The target was PhoU, a phosphate-specific transport system accessory protein from Pseudomonadota. Its site was a mostly helical surface with a short loop, where charged side chains lay beside hydrophobic ones.

Target sequence, possibly a single domain: MENGDHILQSYDQELEEIRSKALEMGGLVEKQVSNALQAVLERDVELGEHVASSDADINELEVEIDEECASIIARRQPAAGDLRLLLSIIKITTDLERIGDEAEQIGLYASQLGNHVSNQGMSAQLRHLGELAHSLLKLALDAFARMDDEQAMDVAKKSRRVSREFDDLSRILITHMMDDTRNIKNALRVIWCARAFERIGNHSTNICEFVIYRVKGKDIRHTSLKKIRKKLYPETLKDKKSDDE

Starting minibinder, 63 residues: MKKVEARILKVENSRGIRYFVYLVDVDDDDDAIGGVVIFGGEEVSEEDVLEEARRLKREYENR

Modelled complex:
Amino acid sequence: MENGDHILQSYDQELEEIRSKALEMGGLVEKQVSNALQAVLERDVELGEHVASSDADINELEVEIDEECASIIARRQPAAGDLRLLLSIIKITTDLERIGDEAEQIGLYASQLGNHVSNQGMSAQLRHLGELAHSLLKLALDAFARMDDEQAMDVAKKSRRVSREFDDLSRILITHMMDDTRNIKNALRVIWCARAFERIGNHSTNICEFVIYRVKGKDIRHTSLKKIRKKLYPETLKDKKSDDE
Amino acid sequence: MKKVEARILKVENSRGIRYFVYLVDVDDDDDAIGGVVIFGGEEVSEEDVLEEARRLKREYENR
């Protein structure tokens, strides 16, 4: 066997391997969110500390996925559905990394709340919000694994409920701070956990938007990119694409 | 007549910033046609990325 030979994987194998790594990353992130939720609801200081410090495998997968997607695009010049798959994977892994960061923050707050100083009187509402966020993540990853754009659409519509539940909980916790200033530090940590769960839910709906992009080719988040480009190059970018439509 | 648009995806992680610049066929469900990767750094501005997007579109239109 020649020492300098470059053994190239088939293109189909490269696409399947990158999809498989993205799903593996999704599983690790889902487990982190599950552990973060358990830590905060059960006031488990040790589990909270574990979640707050556990990200090496997730970060390694993110880097590997990003590097491989860039390498495939450069070497293979993919088009149509294959390029959509790679772009969706890049966007999905970005949202997964952010979900992992939020889970780490929840773990940190859970370890700080685990002291006997304060009871969480809002445990039922925090449980509801955390379980909703975790459920949305699981459904988003299932939609990604199955390429199920109908399920992705259903999940994407639920972001408003996540925000409403966060707003409701925050209002109650502010009232607790006003009732007894000794509650302020712990109430803030609960609000910050709730905010992190809200962000996990929002990132999960972003994942679903990219599943829809992969299946349908329509970039639901393209409006955000156009808004940024319009701010930098408002007339020039429009003129370059516009024709008598 | 095929209508194409340029799209830009910015990715930032521990390796730094990367821009994925690609073309879509607007009349065909925004089907992705082709793309390039631009590795960002202190020397690469968003204006440079937009110029590359125009270049990629122009090269496609001259086929």

All structures and outcomes here were computed predictions, and none was measured at the bench.

The binder met the target with three strands and a loop. Binder L9, F20, Y22, A32 and V37 covered target A70, I73, L83, L87, I90 and K91. Binder N13 hydrogen-bonded to target D66, while binder R15, R18 and D31 formed salt bridges with target E67, D66 and R84, respectively. This design was the initial running best, and each variant was built on and compared with the running best of the moment.

Making A32P lowered predicted binding. Alanine in the third strand had rested against target L83, whereas the proline variant could not be placed reliably. Proline restricts the backbone and removes an amide hydrogen, which this version of the binder may have accommodated poorly. The substitution was dropped.

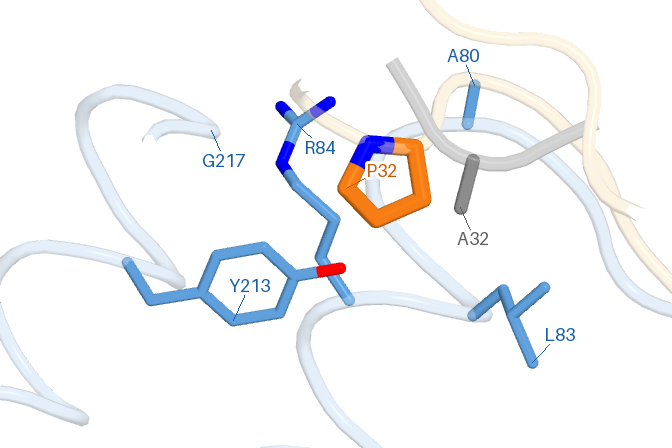
A32P overlaid on the earlier pose near target A80, L83 and R84, with the old side chain gray, the new one orange and target residues blue. Each close-up shows one of several predicted models, with close polar atoms joined by dashes; the text goes by what most predictions agree on, which may be fewer bonds.

The calculations indicated that V4R+V11I disfavored complex formation. In the first strand, V4 had made no lasting target contact, and V11 had only grazed target D66 and I90. The variant's placement was uncertain, and those faint contacts did not explain the decline. Neither substitution was kept.

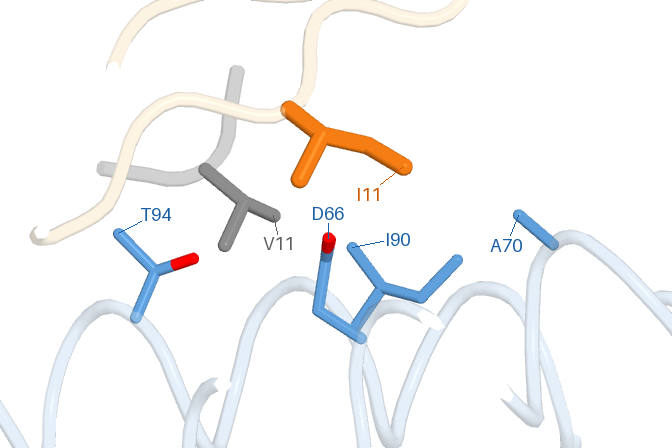
V11I near target D66, A70, I90 and T94.

With R15K, the complex was expected to form less readily. The loop arginine had lain against target V63 and paired with E67, but no dependable pose emerged with lysine. Positive charge alone was evidently insufficient, perhaps because lysine lacks arginine's flat end group. Arginine stayed.

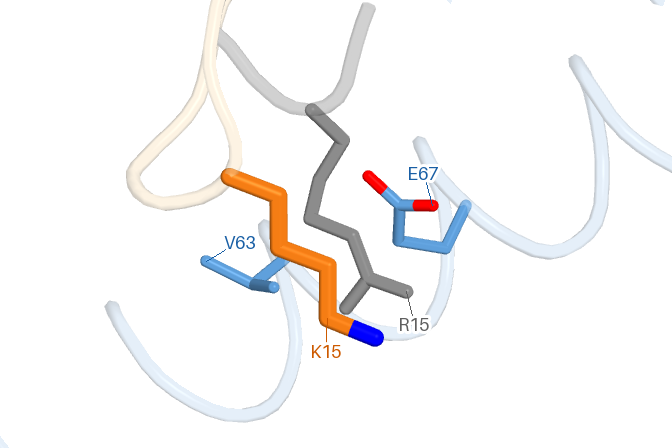
R15K beside target V63 and E67.

Against the running best, F20Y+F39W was predicted to bind better. In the second strand, Y20 preserved phenylalanine's contacts with target A70, I73 and I90 and added hydrogen bonding to target D66, including its backbone. In the third strand, W39 brushed target A70, where F39 had made no steady contact. The pose shifted, and binder R18 settled against D66. A hydroxyl suits a ring at the polar edge of a hydrophobic patch, although neither substitution was tested alone. This variant became the running best.

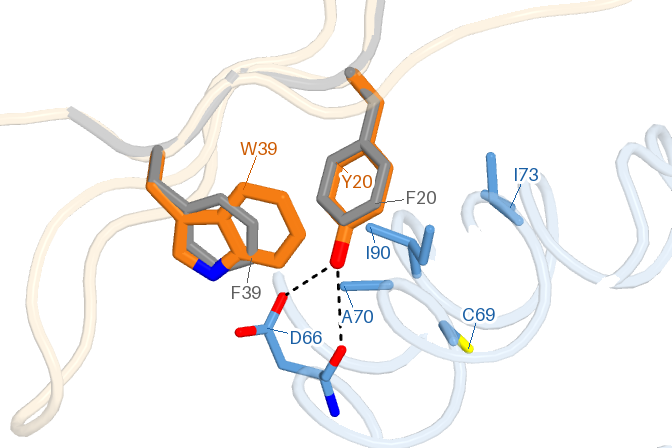
F20Y+F39W near target D66, C69, A70, I73 and I90, with the old binder overlaid on the new pose.

The predicted change in binding for V11I+R18M was a large decrease. V11 had lightly touched target D66, I90 and T94, and second-strand R18 had formed a salt bridge with D66. No reliable pose remained. Methionine cannot replace that charge pairing, a plausible cause, but V11I had now appeared in both this and an earlier setback. Both were discarded.

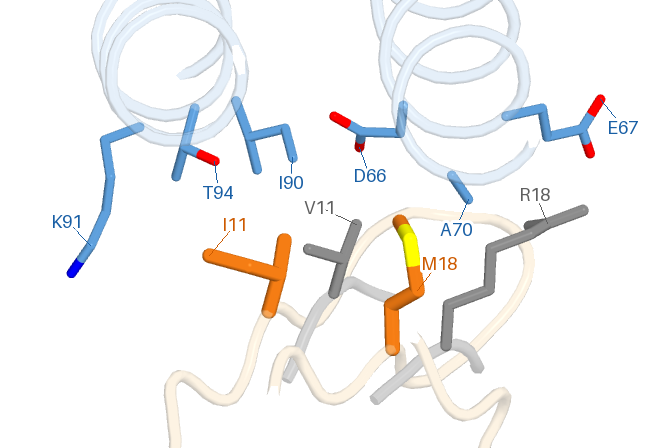
V11I+R18M near target D66, E67, I90 and T94.

Introducing N13S sent predicted binding sharply down. The loop asparagine had contacted target V63 and hydrogen-bonded to D66, and the serine variant lacked a well-defined pose. Serine can also donate a hydrogen bond, but was probably too short to do both jobs. Asparagine was retained.

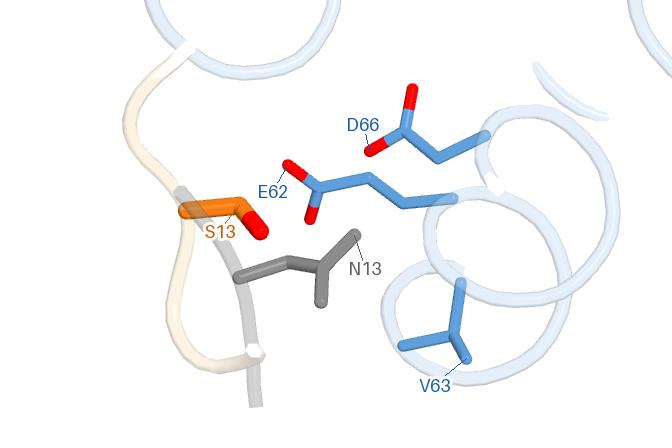
N13S near target E62, V63 and D66.

By calculation, V11A+Y22V+A32I+V37F strongly disfavored the complex. V11 had been peripheral, but Y22 had covered target L87, and V37 had covered A70 and I73. A32, in the current pose, touched target L83 and shared a backbone hydrogen bond with A80. The variant could not be positioned with confidence. Shrinking some side chains while enlarging others may have spoiled the fit, with no single culprit identifiable. None was adopted.

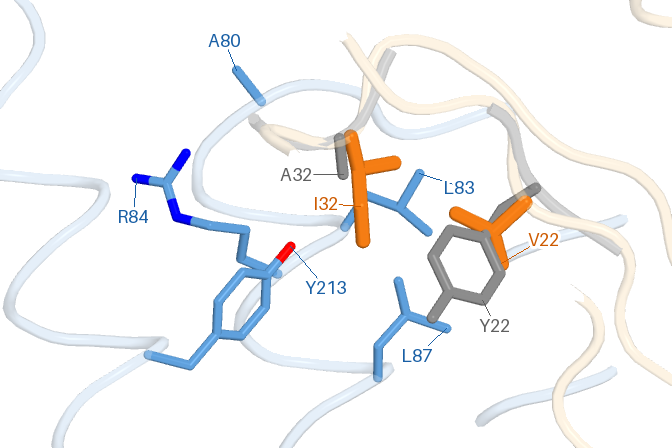
A32I and Y22V overlaid on the earlier pose near target A80, L83, R84 and L87.

With L9Q, the modelled complex formed much less readily. First-strand leucine had nestled against target I90 and K91, and glutamine left the binding arrangement unresolved. Isoleucine and the hydrocarbon stem of lysine offer a greasy surface, probably a poor partner for a polar amide. Leucine stayed.

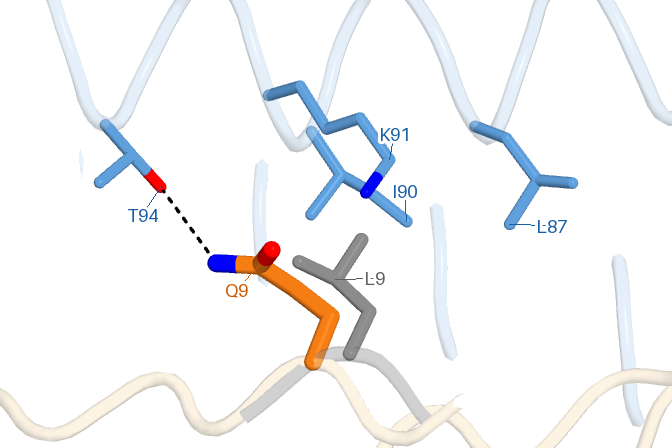
L9Q near target L87, I90, K91 and T94.

Compared with the running best, E46Y was predicted to be about equivalent. Neither side chain at this position in the binder's helix made lasting contact with the target. A backbone hydrogen bond between binder D30 and target Y213 disappeared without evident cost. The substitution was not carried forward.

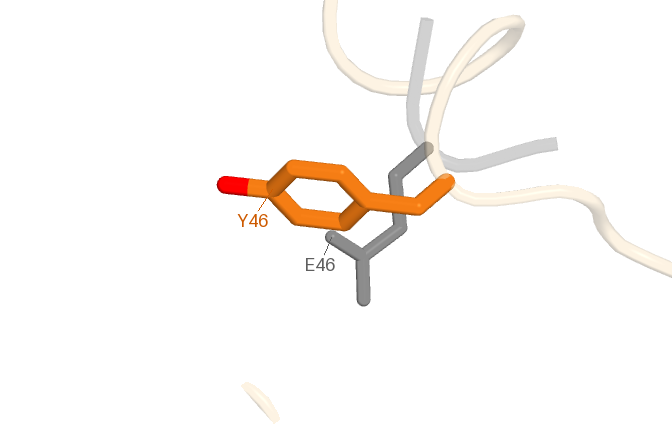
E46Y, with no target residue close enough to be drawn.

For D31W+A32M, the computed change in binding was a decrease. Third-strand D31 had formed a salt bridge with target R84, whereas tryptophan merely leaned on R84 and G217. M32 spread across target L83, R84, L87 and Y213 but lacked alanine's backbone bond to A80. As the pose shifted, binder Y20 reached target L87 and binder D30 lost its bond to Y213. Broader packing apparently failed to repay the lost polar interactions, and the pair was dropped.

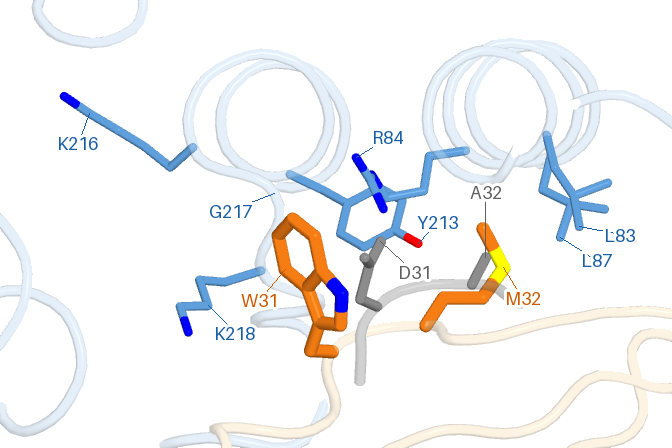
D31W+A32M near target L83, R84, L87, Y213 and G217.

Making A32R cut predicted binding steeply. Alanine's contacts with target A80 and L83 gave way to an uncertain placement. A long, positive side chain probably suited neither hydrophobic L83 nor the like charge of target R84 nearby. The running best was unchanged.

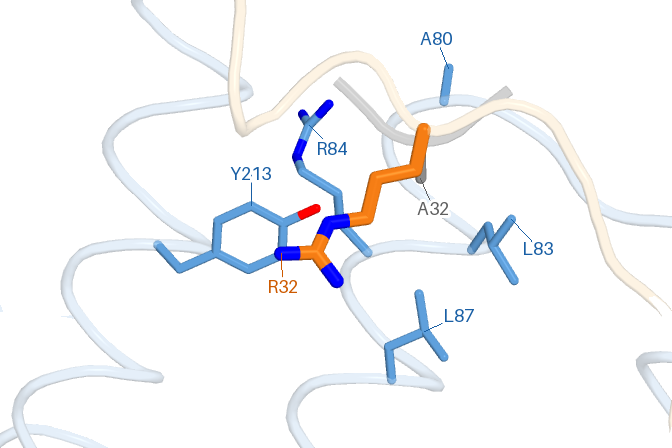
A32R overlaid on the earlier pose near target A80, L83, R84 and L87.

The calculations indicated that E12M+N13M+Y22Q+V37F greatly disfavored association. Binder E12 had only skimmed target E62, but N13 had bonded to D66, Y22 had covered L87, and V37 had met A70 and I73. No trustworthy pose was found. Losing the asparagine's hydrogen bond, removing the aromatic ring or crowding position 37 could each have contributed. All were discarded.

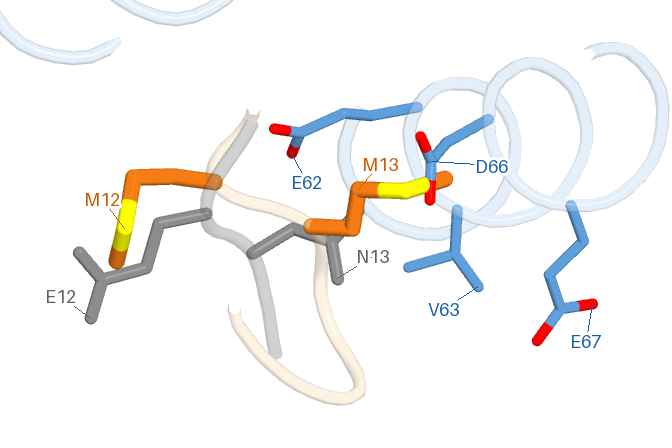
E12M and N13M overlaid on the earlier pose near target E62, V63, D66 and E67.

With R15H, the complex was expected to form about as readily as before. Histidine kept the contact with target V63 but gave up the salt bridge to E67, so that bridge seemed dispensable. Given the lysine result, a flat group beside V63 may have mattered more than charge. With no clear gain, arginine remained.

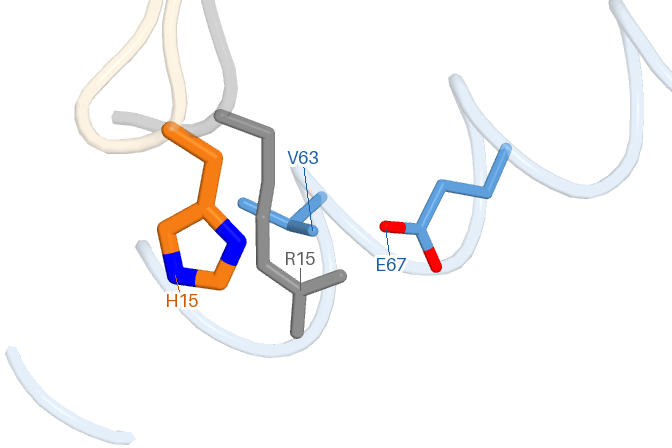
R15H beside target V63 and E67.

Relative to the running best, L9V+R15P was predicted to be far worse. The original residues had engaged target I90 and K91, and V63 and E67, respectively, while the variant had no dependable pose. Valine may have had too little reach, and proline may have distorted the loop, but their effects could not be separated. Neither was kept.

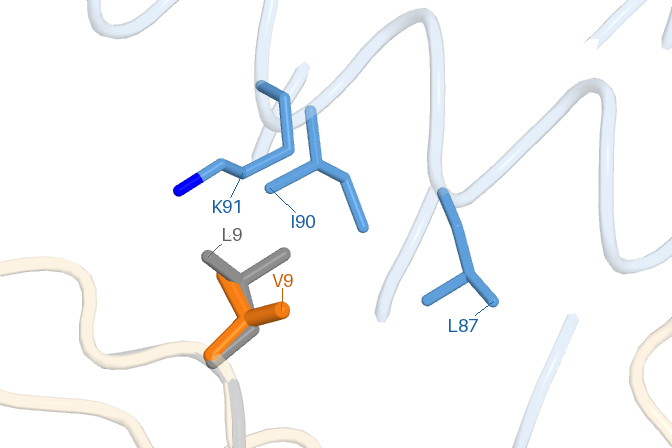
L9V overlaid on the earlier pose near target L87, I90 and K91.

When A32P was tried again, now alongside Y20 and W39, the predicted change in binding was an increase. Alanine had touched target L83 and bonded to the A80 backbone. In a shifted pose, proline lacked that bond but lay against L83, R84 and L87. Its compact, nonpolar ring seemed to suit this surface once F20Y+F39W had repositioned the binder, showing how a substitution's value can depend on its background. This variant became the running best.

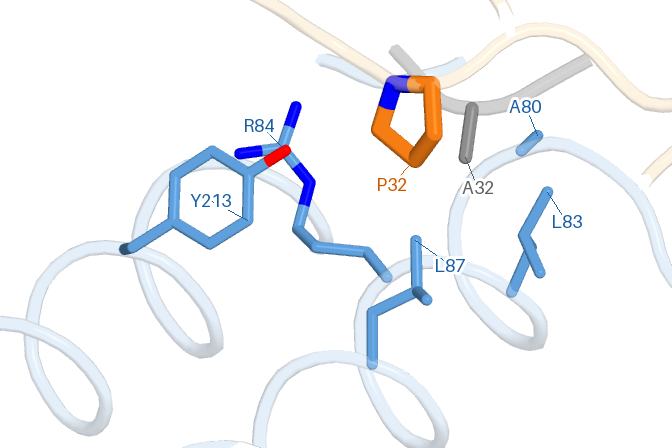
A32P near target A80, L83, R84, L87 and Y213.

Introducing D31E+I33L+G35A+L50Q raised predicted binding. In the third strand, the longer E31 kept the salt bridge with target R84 and also reached A80. L33 grazed target A79, where I33 had grazed L83, and A35 supplied a methyl group against L83, where glycine had made no steady contact. Helix position 50 remained out of contact. Elsewhere, binder N13 regained its bond to target D66, Y20 met C69, and D29 formed a backbone hydrogen bond with R84. Modest additions that preserved the charge pair plausibly helped, though none was isolated. All four entered the running best.

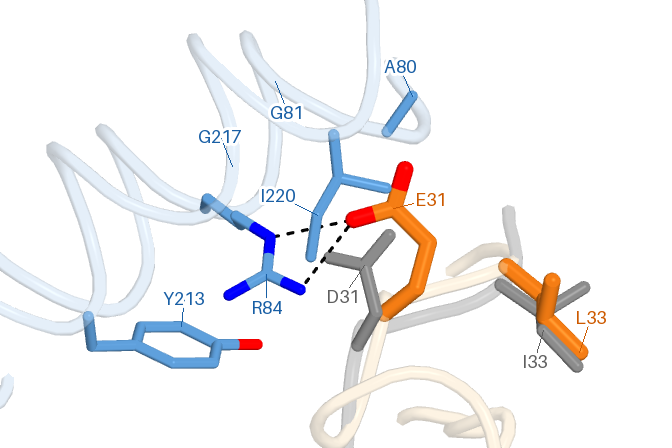
D31E and I33L near target A80, G81, R84 and Y213.

By calculation, R15Q+D29E+E31M+P32Y strongly disfavored complex formation. Q15 still touched target V63 but exchanged the E67 salt bridge for a hydrogen bond. In a loop, E29 lost aspartate's backbone bond to target R84. M31 lost the R84 salt bridge and only brushed A80. Y32 kept the L83, R84 and L87 contacts and the A80 backbone bond that proline had by then acquired, but packed less with A80. Binder D30 now paired with R84 but released Y213, while binder N13 and Y20 lost contact with target V63 and C69. These scattered losses probably added up, and the variant was set aside.

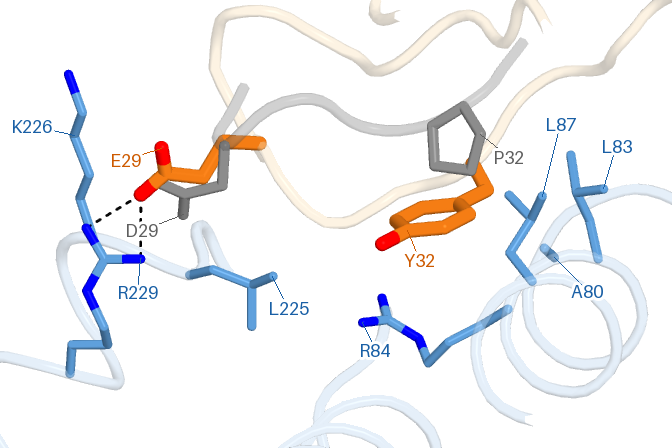
P32Y and D29E near target A80, L83, R84 and L87.

The best design overall therefore carried F20Y+D31E+A32P+I33L+G35A+F39W+L50Q. It had a confidently modelled interface and was predicted to bind far better than the start.

Final sequence: MKKVEARILKVENSRGIRYYVYLVDVDDDDEPLGAVVIWGGEEVSEEDVQEEARRLKREYENR

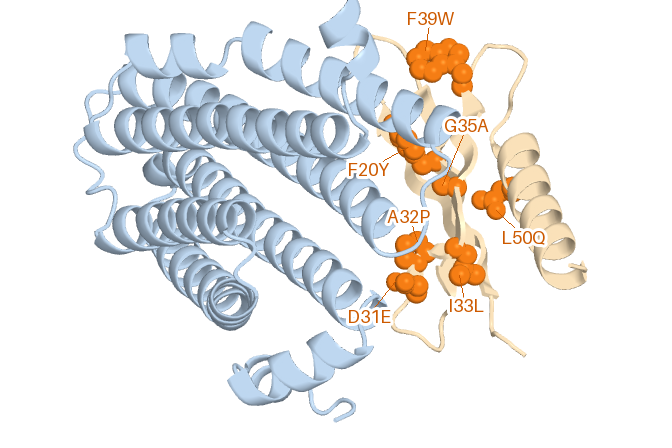
The final complex, with the target pale blue, the binder pale orange and side chains that differ from the start as orange spheres.

For this target, the predictions favored a hydrophobic strand face with polar partners at its edges. The face used binder L9 against target I90 and K91, Y22 against L87, V37 against A70 and I73, and small A35 against L83. Y20 joined the two chemistries, its ring on the hydrophobic patch and its hydroxyl available to target D66, which also engaged binder N13 and R18. Target R84 was matched by an acid at binder position 31, with compact proline at 32 favored only after Y20 and W39 were in place. Position 15, beside target V63, accepted arginine or histidine.

The predictions argued against glutamine at binder position 9, serine at 13, lysine at 15 and arginine at 32. On weaker evidence from combined substitutions, they also discouraged removing the charges at 18 and 31, losing the ring at 22, or placing bulky side chains at 32 and 37.